Mutating a minibinder against a DUF4402 protein

The target was a DUF4402 domain-containing protein from Sphingomonadales, and the sequence used here may be just one domain of it.

Target sequence: MSKFIKAALASSVLAASVMGATAAHADTASADASANILQQVSVTNTADLDFATIVSAPTGSTVVVSSAGAVTCNGDLVCSGTATAAGFSVSGTTGETVDVDVDASVTLTNADGDTMSASLSPSVSTILLAGGDSFTVGGTLSVGADQADGAYSGSFDVDVDYQ

The site lay along a target strand that included V78, C79 and S80 and ran into a loop at G81 and T82. Around it were the target's V71 and C73, a stretch from T53 to P58, and the acidic D146.

The starting design was an 83-residue minibinder: GEPRPLSPEERERVRKKYERLLEFFPKIKEGEPFKFEGEGLKVNIKKTYENSNPPRYYFFDEDGKELNSAQQSNALIAIARAQ

Structure prediction before any mutation:
């Protein structure tokens, strides 16, 4: 029957069409994908900035607590007690660098509403995180002439962010 | 408390305390504890010039424990009154 021979030729054409389709395979291209995941930055206060005890004088002056914790008592002020720099611990992804930003100043206020100002000095402006990271904040307290007595307190902020 | 300028009485109190303390602190010799006893208080005081000019003072109780800020303020008041 010639119909079977025609089906065989049609099968040969279909086989050639299939071979042509396989020869025309879609081209392959690739692209890279990437992402960086960082640990959330955390900063914790470990010690407060403390200027200790100061007897005010008829002339204004300053008390300096360095970021290393050294105390300089200027002018006619009389200084006593143990002073401390503020301390902070930092955590994040090791090998990354963070910026340290500290308030420029802090206002200290007593119960009667009298004030003093301190300029603030961080020990560093950046940290390359290595684990167990920390920094300190010292300050320069401005004590007015005849500064009113009492306990003075205030708060300042620090901010730590990846670069 | 509202922010306010010092009254004349407040300013005079601050200056008087300072003047009385200036009569006392020169009695203290660096390197030796100075005992103050008066006004119901007993404290030991140390003076140092180490990294300080003017000199810095440390106050201790009879057990050698450093006074806190409130205790130091009370000691300074008592010392000023005794002068």
């Amino acid at each position: 029957m010639s119909k079977f021979i025609k089906a065989a030729l049609a099968s040969s054409v279909l086989a050639a069409s299939v071979m042509g389709a396989t020869a025309a395979h879609a081209d392959t291209a690739s692209a890279d994908a990437s992402a960086n995941i960082l640990q959330q930055v955390s900063v914790t206060n470990t010690a407060d900035l403390d200027f200790a005890t100061i007897v005010s004088a008829p002339t204004g002056s300053t008390v300096v607590v360095s970021s290393a914790g050294a105390v300089t008592c200027n002018g006619d002020l009389v200084c006593s007690g143990t002073a401390t720099a503020a301390g902070f611990s930092v955590s994040g992804t090791t090998g990354e660098t963070v910026d340290v930003d500290v308030d420029a100043s802090v206002t200290l206020t007593n119960a009667d509403g009298d004030t003093m100002s301190a300029s603030l000095s961080p020990s560093v402006s950046t940290i390359l995180l290595a684990g167990g990271d920390s920094f300190t904040v010292g300050g320069t307290l401005s004590v007015g002439a005849d500064q009113a007595d009492g306990a003075y307190s205030g708060s300042f902020d620090v901010d730590v962010d990846y670069q | 408390g509202e922010p306010r300028p010092l009254s004349p009485e407040e300013r005079e109190r601050v200056r008087k305390k300072y003047e009385r303390l200036l009569e006392f602190f020169p009695k203290i010799k660096e390197g030796e504890p100075f005992k103050f006893e008066g006004e119901g208080l007993k404290v030991n005081i140390k003076k140092t010039y180490e990294n300080s000019n003017p000199p810095r003072y440390y106050f201790f109780d009879e057990d050698g424990k450093e006074l806190n800020s409130a205790q130091q303020s009370n000691a300074l008041i008592a010392i000023a009154r005794a002068q």

The binder's third strand paired with the target through backbone hydrogen bonds from Y57 to C79 and G81. Its first helix reached from D146 across to V55 and V78, and its second helix met T53, V55 and S80. All structures and outcomes below were computed, with each predicted complex judged at its interface, and none were measured. Each mutant was made from the best design so far and compared with it.

1. R56W made the binder bind far better in the prediction. On the binder's third strand, arginine had rested against the target's V71 alone. Tryptophan spread over V63, V71, T72, C73, C79 and S80 and formed a hydrogen bond to the backbone of G81. Nearby, the binder's S52 gained a hydrogen bond to the target's C73 backbone. A broad ring system probably suited this patch of valines and cysteines better than a flexible, charged side chain. R56W was carried forward.

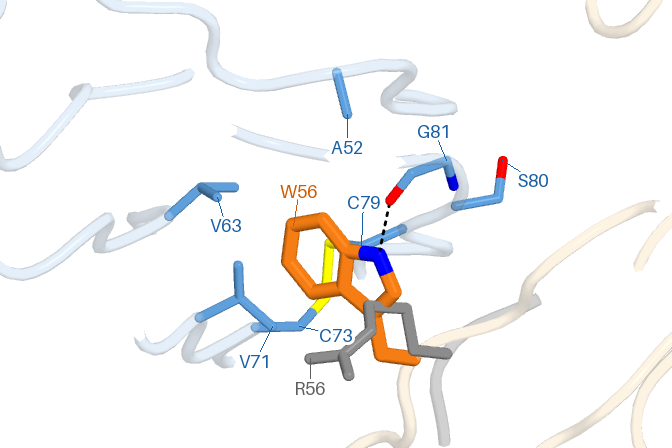
R56W beside target residues V63, V71, C73, C79, S80 and G81, with the old side chain in gray, the new one in orange and the target's residues in blue. Here and below, any dashes link polar atoms that lie close in one sampled model; the text follows the consensus of the predictions, so the two can differ.

2. After L6I and E66P, both in binder loops, predicted binding improved. Isoleucine kept leucine's contact with the target's D146 but lost A148. Proline only grazed the target's T82, where glutamate had made hydrogen bonds to the side chain and backbone. The binder's E10 also came close to the target's D114, a pairing of like charges. These contacts did not explain the gain, but both mutations were kept.

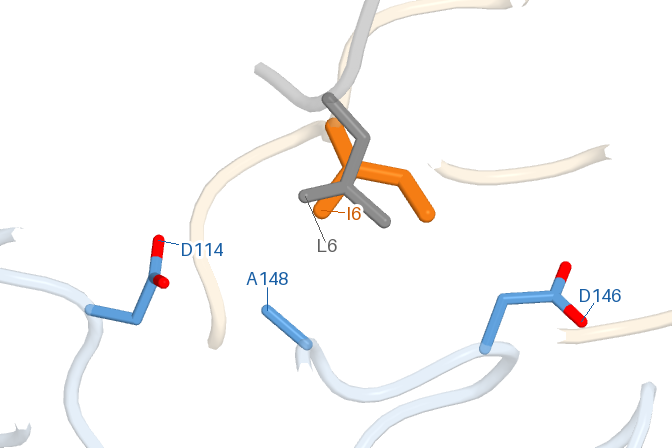
L6I with target residues D114, D146 and A148.

3. The binder was next altered by I6L and P54K, and its modelled grip loosened sharply. Leucine regained the target's A148. In the loop before the third strand, proline had lain against the target's C73, N74 and G75, whereas lysine touched only C73. The binder's N51 and S52 also lost hydrogen bonds to T72 and C73. That loop may have been less well seated in this mutant, though neither mutation could be blamed individually. Both were dropped.

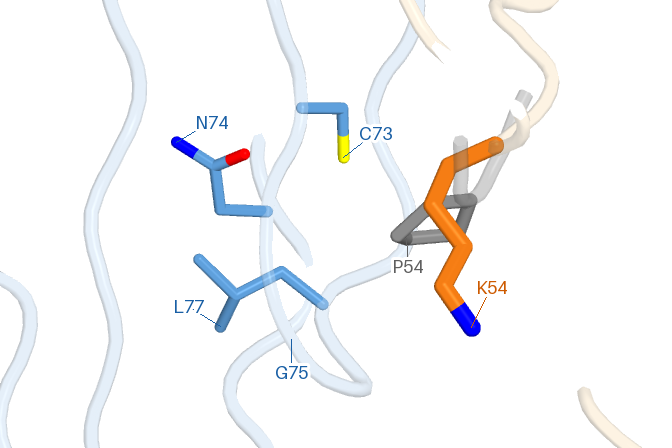
P54K with target residues C73, N74, G75 and L77.

4. The Y18H, P54K and P66E mutant was predicted to be a stronger binder than the best design so far. In the first helix, tyrosine had leaned on the target's A57, P58 and D76. The smaller histidine met V55 and formed hydrogen bonds to S56 and D149. The binder's L22 now settled against V55, A57 and V78, while its R11 lost a salt bridge to D146. Glutamate at 66 restored the hydrogen bonds to T82, and K54 again touched only C73. Better contact around V55 may have helped, but the credit could not be divided. All three mutations were carried forward, so P54K was evidently tolerable in this company.

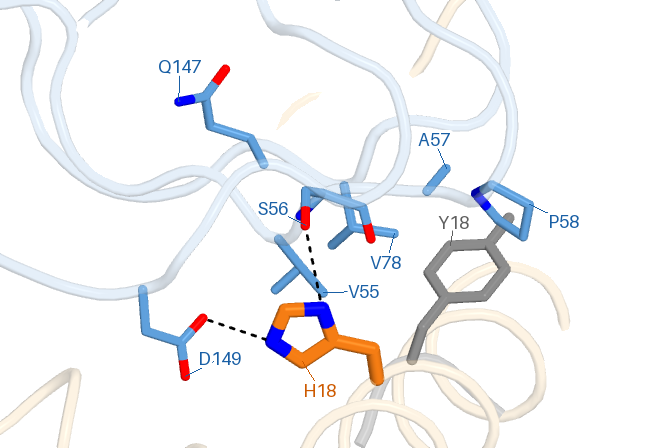
Y18H with target residues V55, S56, A57, P58, V78 and D149.

5. With W56F and Y58R, the complex was expected to be much less stable. Phenylalanine stayed against the target's V71, C79 and S80 but lost V63, T72, C73 and A83. It also lacked the ring NH needed to donate a hydrogen bond to G81. Arginine at 58 bonded to the G81 backbone in place of tyrosine's close contact there, and the binder's E66 lost its bond to the T82 backbone. The smaller ring at 56 was a plausible cause, although not an isolated one. Neither mutation was kept.

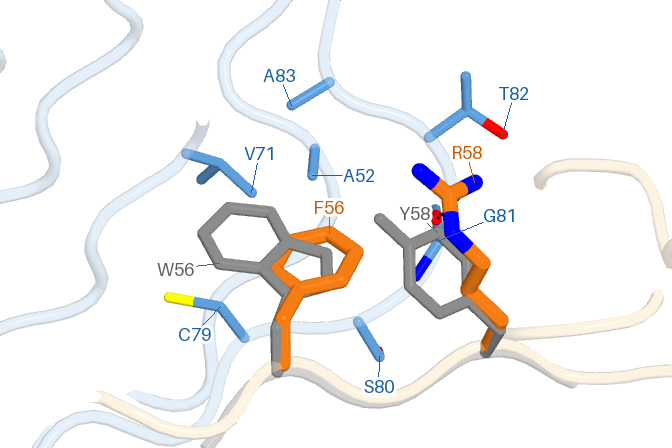
W56F and Y58R with target residues A52, V71, C79, S80, G81, T82 and A83.

6. K17R, Y57L and E66Q made predicted binding far worse. The mutant could not be placed reliably on the target, so there were no new contacts to read. Previously, the binder's K17 had formed a salt bridge with D149, its E66 had bonded to T82, and its Y57 had covered V78 and S80 while pairing with the target's backbone. Leucine can make the same backbone bonds, but the tyrosine ring may have helped hold the strand in position. The set was discarded.

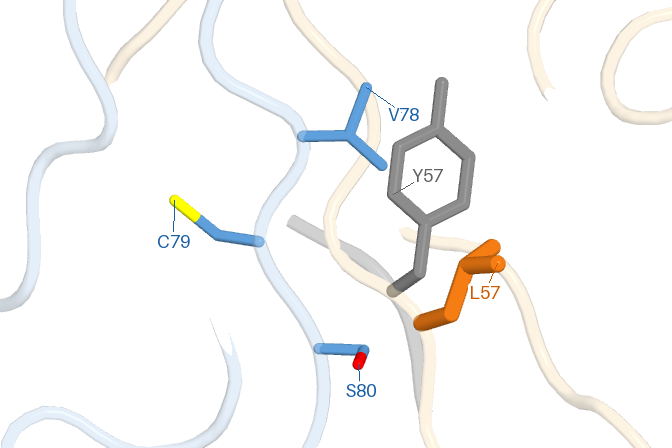
Y57L with target residues V78, C79 and S80.

7. Computed binding after E50K and E66D was greatly reduced. Binder position 50, in a loop, only brushed the target's V71 with either charge. Aspartate at 66 lost glutamate's hydrogen bonds to T82, perhaps because it was one carbon shorter. Proline had lost those bonds in an improved mutant, however, so that loss alone was an incomplete explanation. Both mutations were set aside.

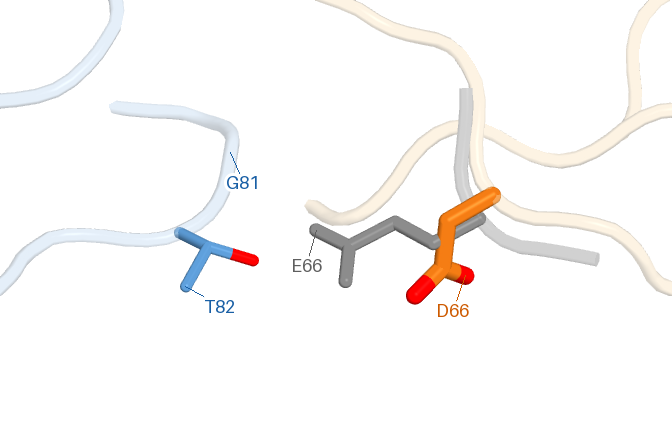
E66D with target residues G81 and T82.

8. H18I, W56Q and Y57V greatly weakened the binder's predicted hold, and no dependable bound arrangement emerged. Isoleucine could not supply histidine's side-chain hydrogen bonds to the target's S56 and D149. Glutamine and valine removed the large rings that had covered V71, C73 and V78 to S80. Probably too much of the interface was lost at once, and none of these mutations was retained.

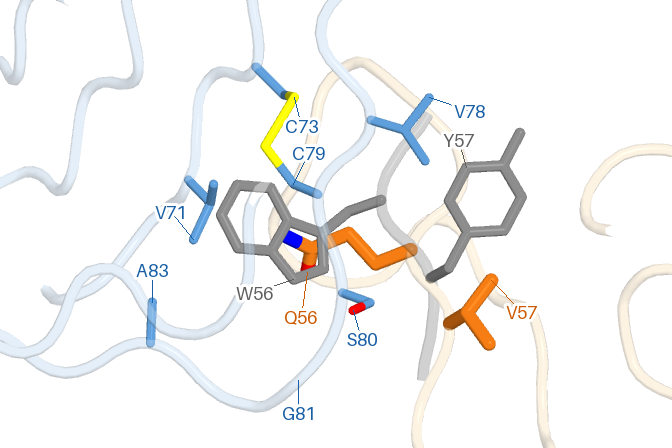
W56Q and Y57V with target residues V71, C73, V78, C79, S80, G81 and A83.

9. The N51G mutant was predicted to bind about as well as the best design so far. This binder loop asparagine had only skimmed the target's A70, V71 and T72, and glycine made no consistent contact. The side chain apparently contributed little. With nothing gained, N51 stayed.

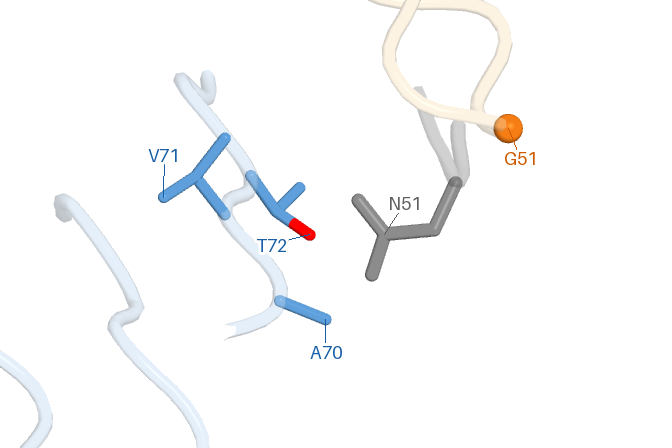
N51G with target residues A70, V71 and T72.

10. Once the binder acquired Y58M, the modelled complex was less stable. Both side chains lay against the target's G81 from the third strand, so the contacts alone did not account for the drop. Glycine leaves the backbone exposed, and a flat, rigid ring may cover it better than a flexible methionine. Y58 was retained.

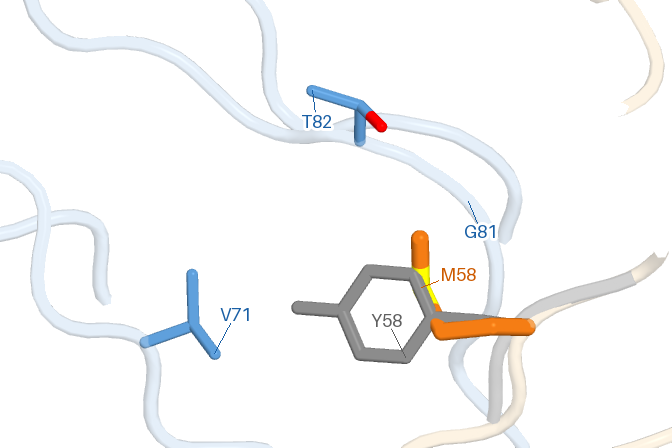
Y58M with target residues V71, G81 and T82.

11. H18Y, K54P and Q72V made the binder bind worse in the prediction. Y18 and P54 returned to roughly their earlier contacts, giving up histidine's bonds to the target's S56 and D149. The binder's R11 regained its salt bridge to D146, while its L22 left V55, A57 and V78. In the second helix, valine touched the target's T53 but could not replace glutamine's hydrogen bond to S80. This largely reversed the helix contacts of mutant 4, suggesting that D146 was a poor trade for them, though Q72V clouded the comparison. The mutant was dropped.

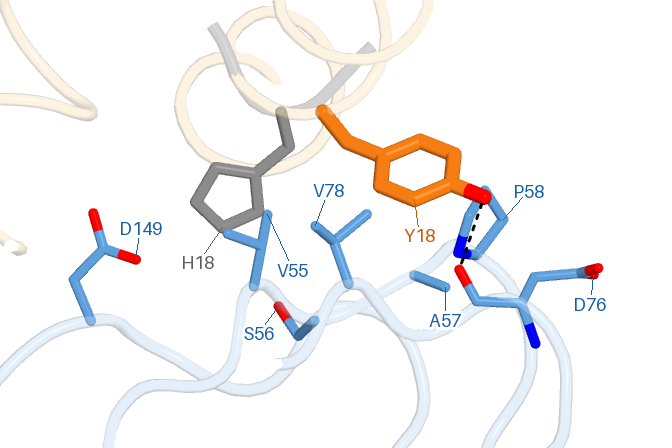
H18Y with target residues V55, S56, A57, P58, D76, V78 and D149.

12. Following L22A and L76T, predicted binding fell steeply. The binder's L22, in the first helix, had nestled against the target's V55, A57 and V78, and alanine made no lasting contact. L76 had met V55 from the second helix, but threonine scarcely reached it. Both mutations removed nonpolar bulk from the same hydrophobic patch, which likely explained the loss. Both leucines stayed.

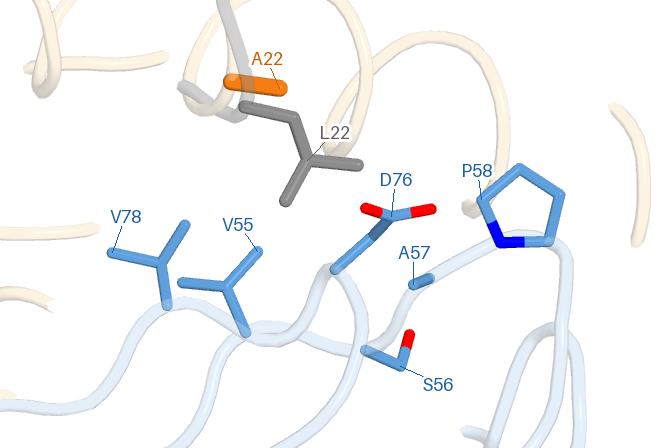
L22A with target residues V55, S56, A57, P58, D76 and V78.

13. L21F, E50D and E66P loosened the computed grip considerably. Phenylalanine met the target's V55 as leucine had, aspartate gained contacts with V71 and T72 and a bond to the C73 backbone, and proline lost T82. The binder also shifted on the target, with R11 returning to D146 and H18 losing V55, S56 and D149. The new contacts at 50 apparently did not compensate, and the mutations were not carried forward.

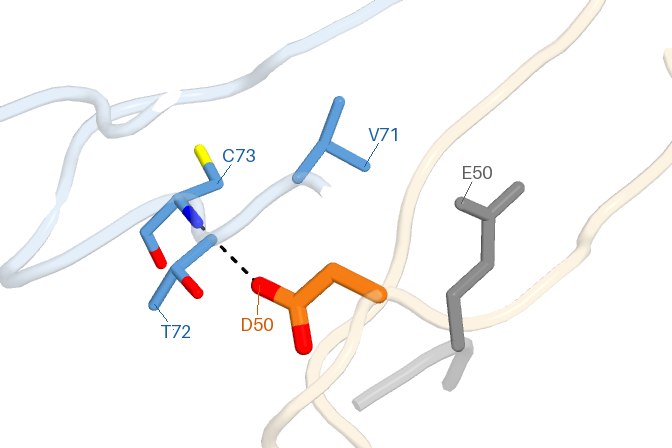
E50D with target residues V71, T72 and C73.

14. The H18Y, L22W and W56Y mutant was a much weaker predicted binder than the best design so far. Y18 bonded to the target's D149 but lost V55 and S56. W22 reached S56 and P58 while giving up V78. Y56 kept a hydrogen bond to the G81 backbone but lost V63, T72 and A83, hinting that tryptophan's breadth mattered beyond that bond. Salt bridges from the binder's R11 and R15 to D146 did not rescue the mutant, and it was discarded.

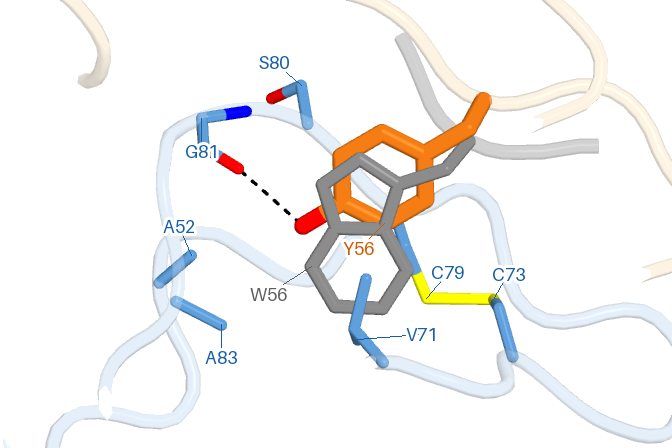
W56Y with target residues A52, V71, C73, C79, S80, G81 and A83.

15. Given K17R, L21F and E66Q, the complex was predicted to be far less stable. Arginine kept the salt bridge to the target's D149, and phenylalanine stayed on V55. Glutamine bonded to T82 but no longer to its backbone. The binder's H18 moved toward A57 and P58, losing V55, S56 and D149. It had lost those same partners in the other L21F mutant, so the larger ring may have nudged the helix, although L21F was never tested alone. None of these mutations was kept.

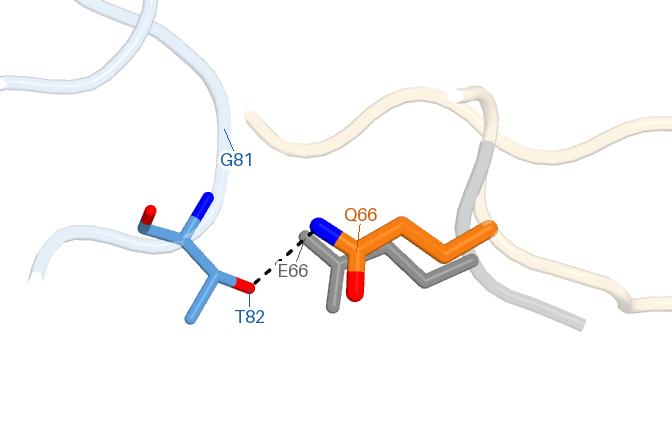
E66Q with target residues G81 and T82.

The best design overall was mutant 4, which differed from the start by L6I, Y18H, P54K and R56W. It was predicted to bind far better than the starting design, with a confidently modelled interface.

Final sequence: GEPRPISPEERERVRKKHERLLEFFPKIKEGEPFKFEGEGLKVNIKKTYENSNKPWYYFFDEDGKELNSAQQSNALIAIARAQ

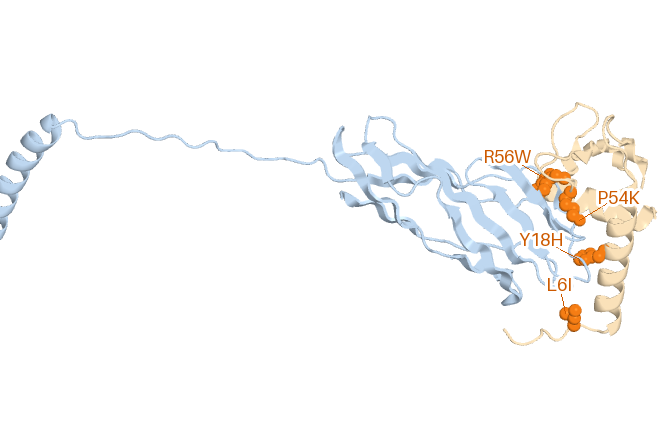
The whole final complex, with the target in pale blue, the binder in pale orange and the side chains that differ from the start as orange spheres.

For this target, the predictions favored a binder strand paired with C79 and G81 and carrying large aromatic side chains. The clearest preference was for tryptophan at binder position 56, covering the target's V63, V71, C73 and C79 and bonding to G81. Tyrosine beat methionine at 58, while support for tyrosine at 57 came only from combined mutations.

Around the target's V55, A57 and V78, the predictions favored medium-sized hydrophobic residues, namely the binder's L21, L22 and L76, with F25 against V78. The best design added polar contacts from H18 to S56 and D149, K17 to D149, Q72 to S80, and R4 to D112 and D114. Its E66 bonded to T82, though that contact was not always necessary, and the side chain at 51 appeared dispensable. The changes to avoid, judged mostly from combined mutations, were shrinking the strand's aromatics, trimming or enlarging the leucines around V55, and gaining salt bridges to D146 at the expense of the binder's contacts at 18 and 22.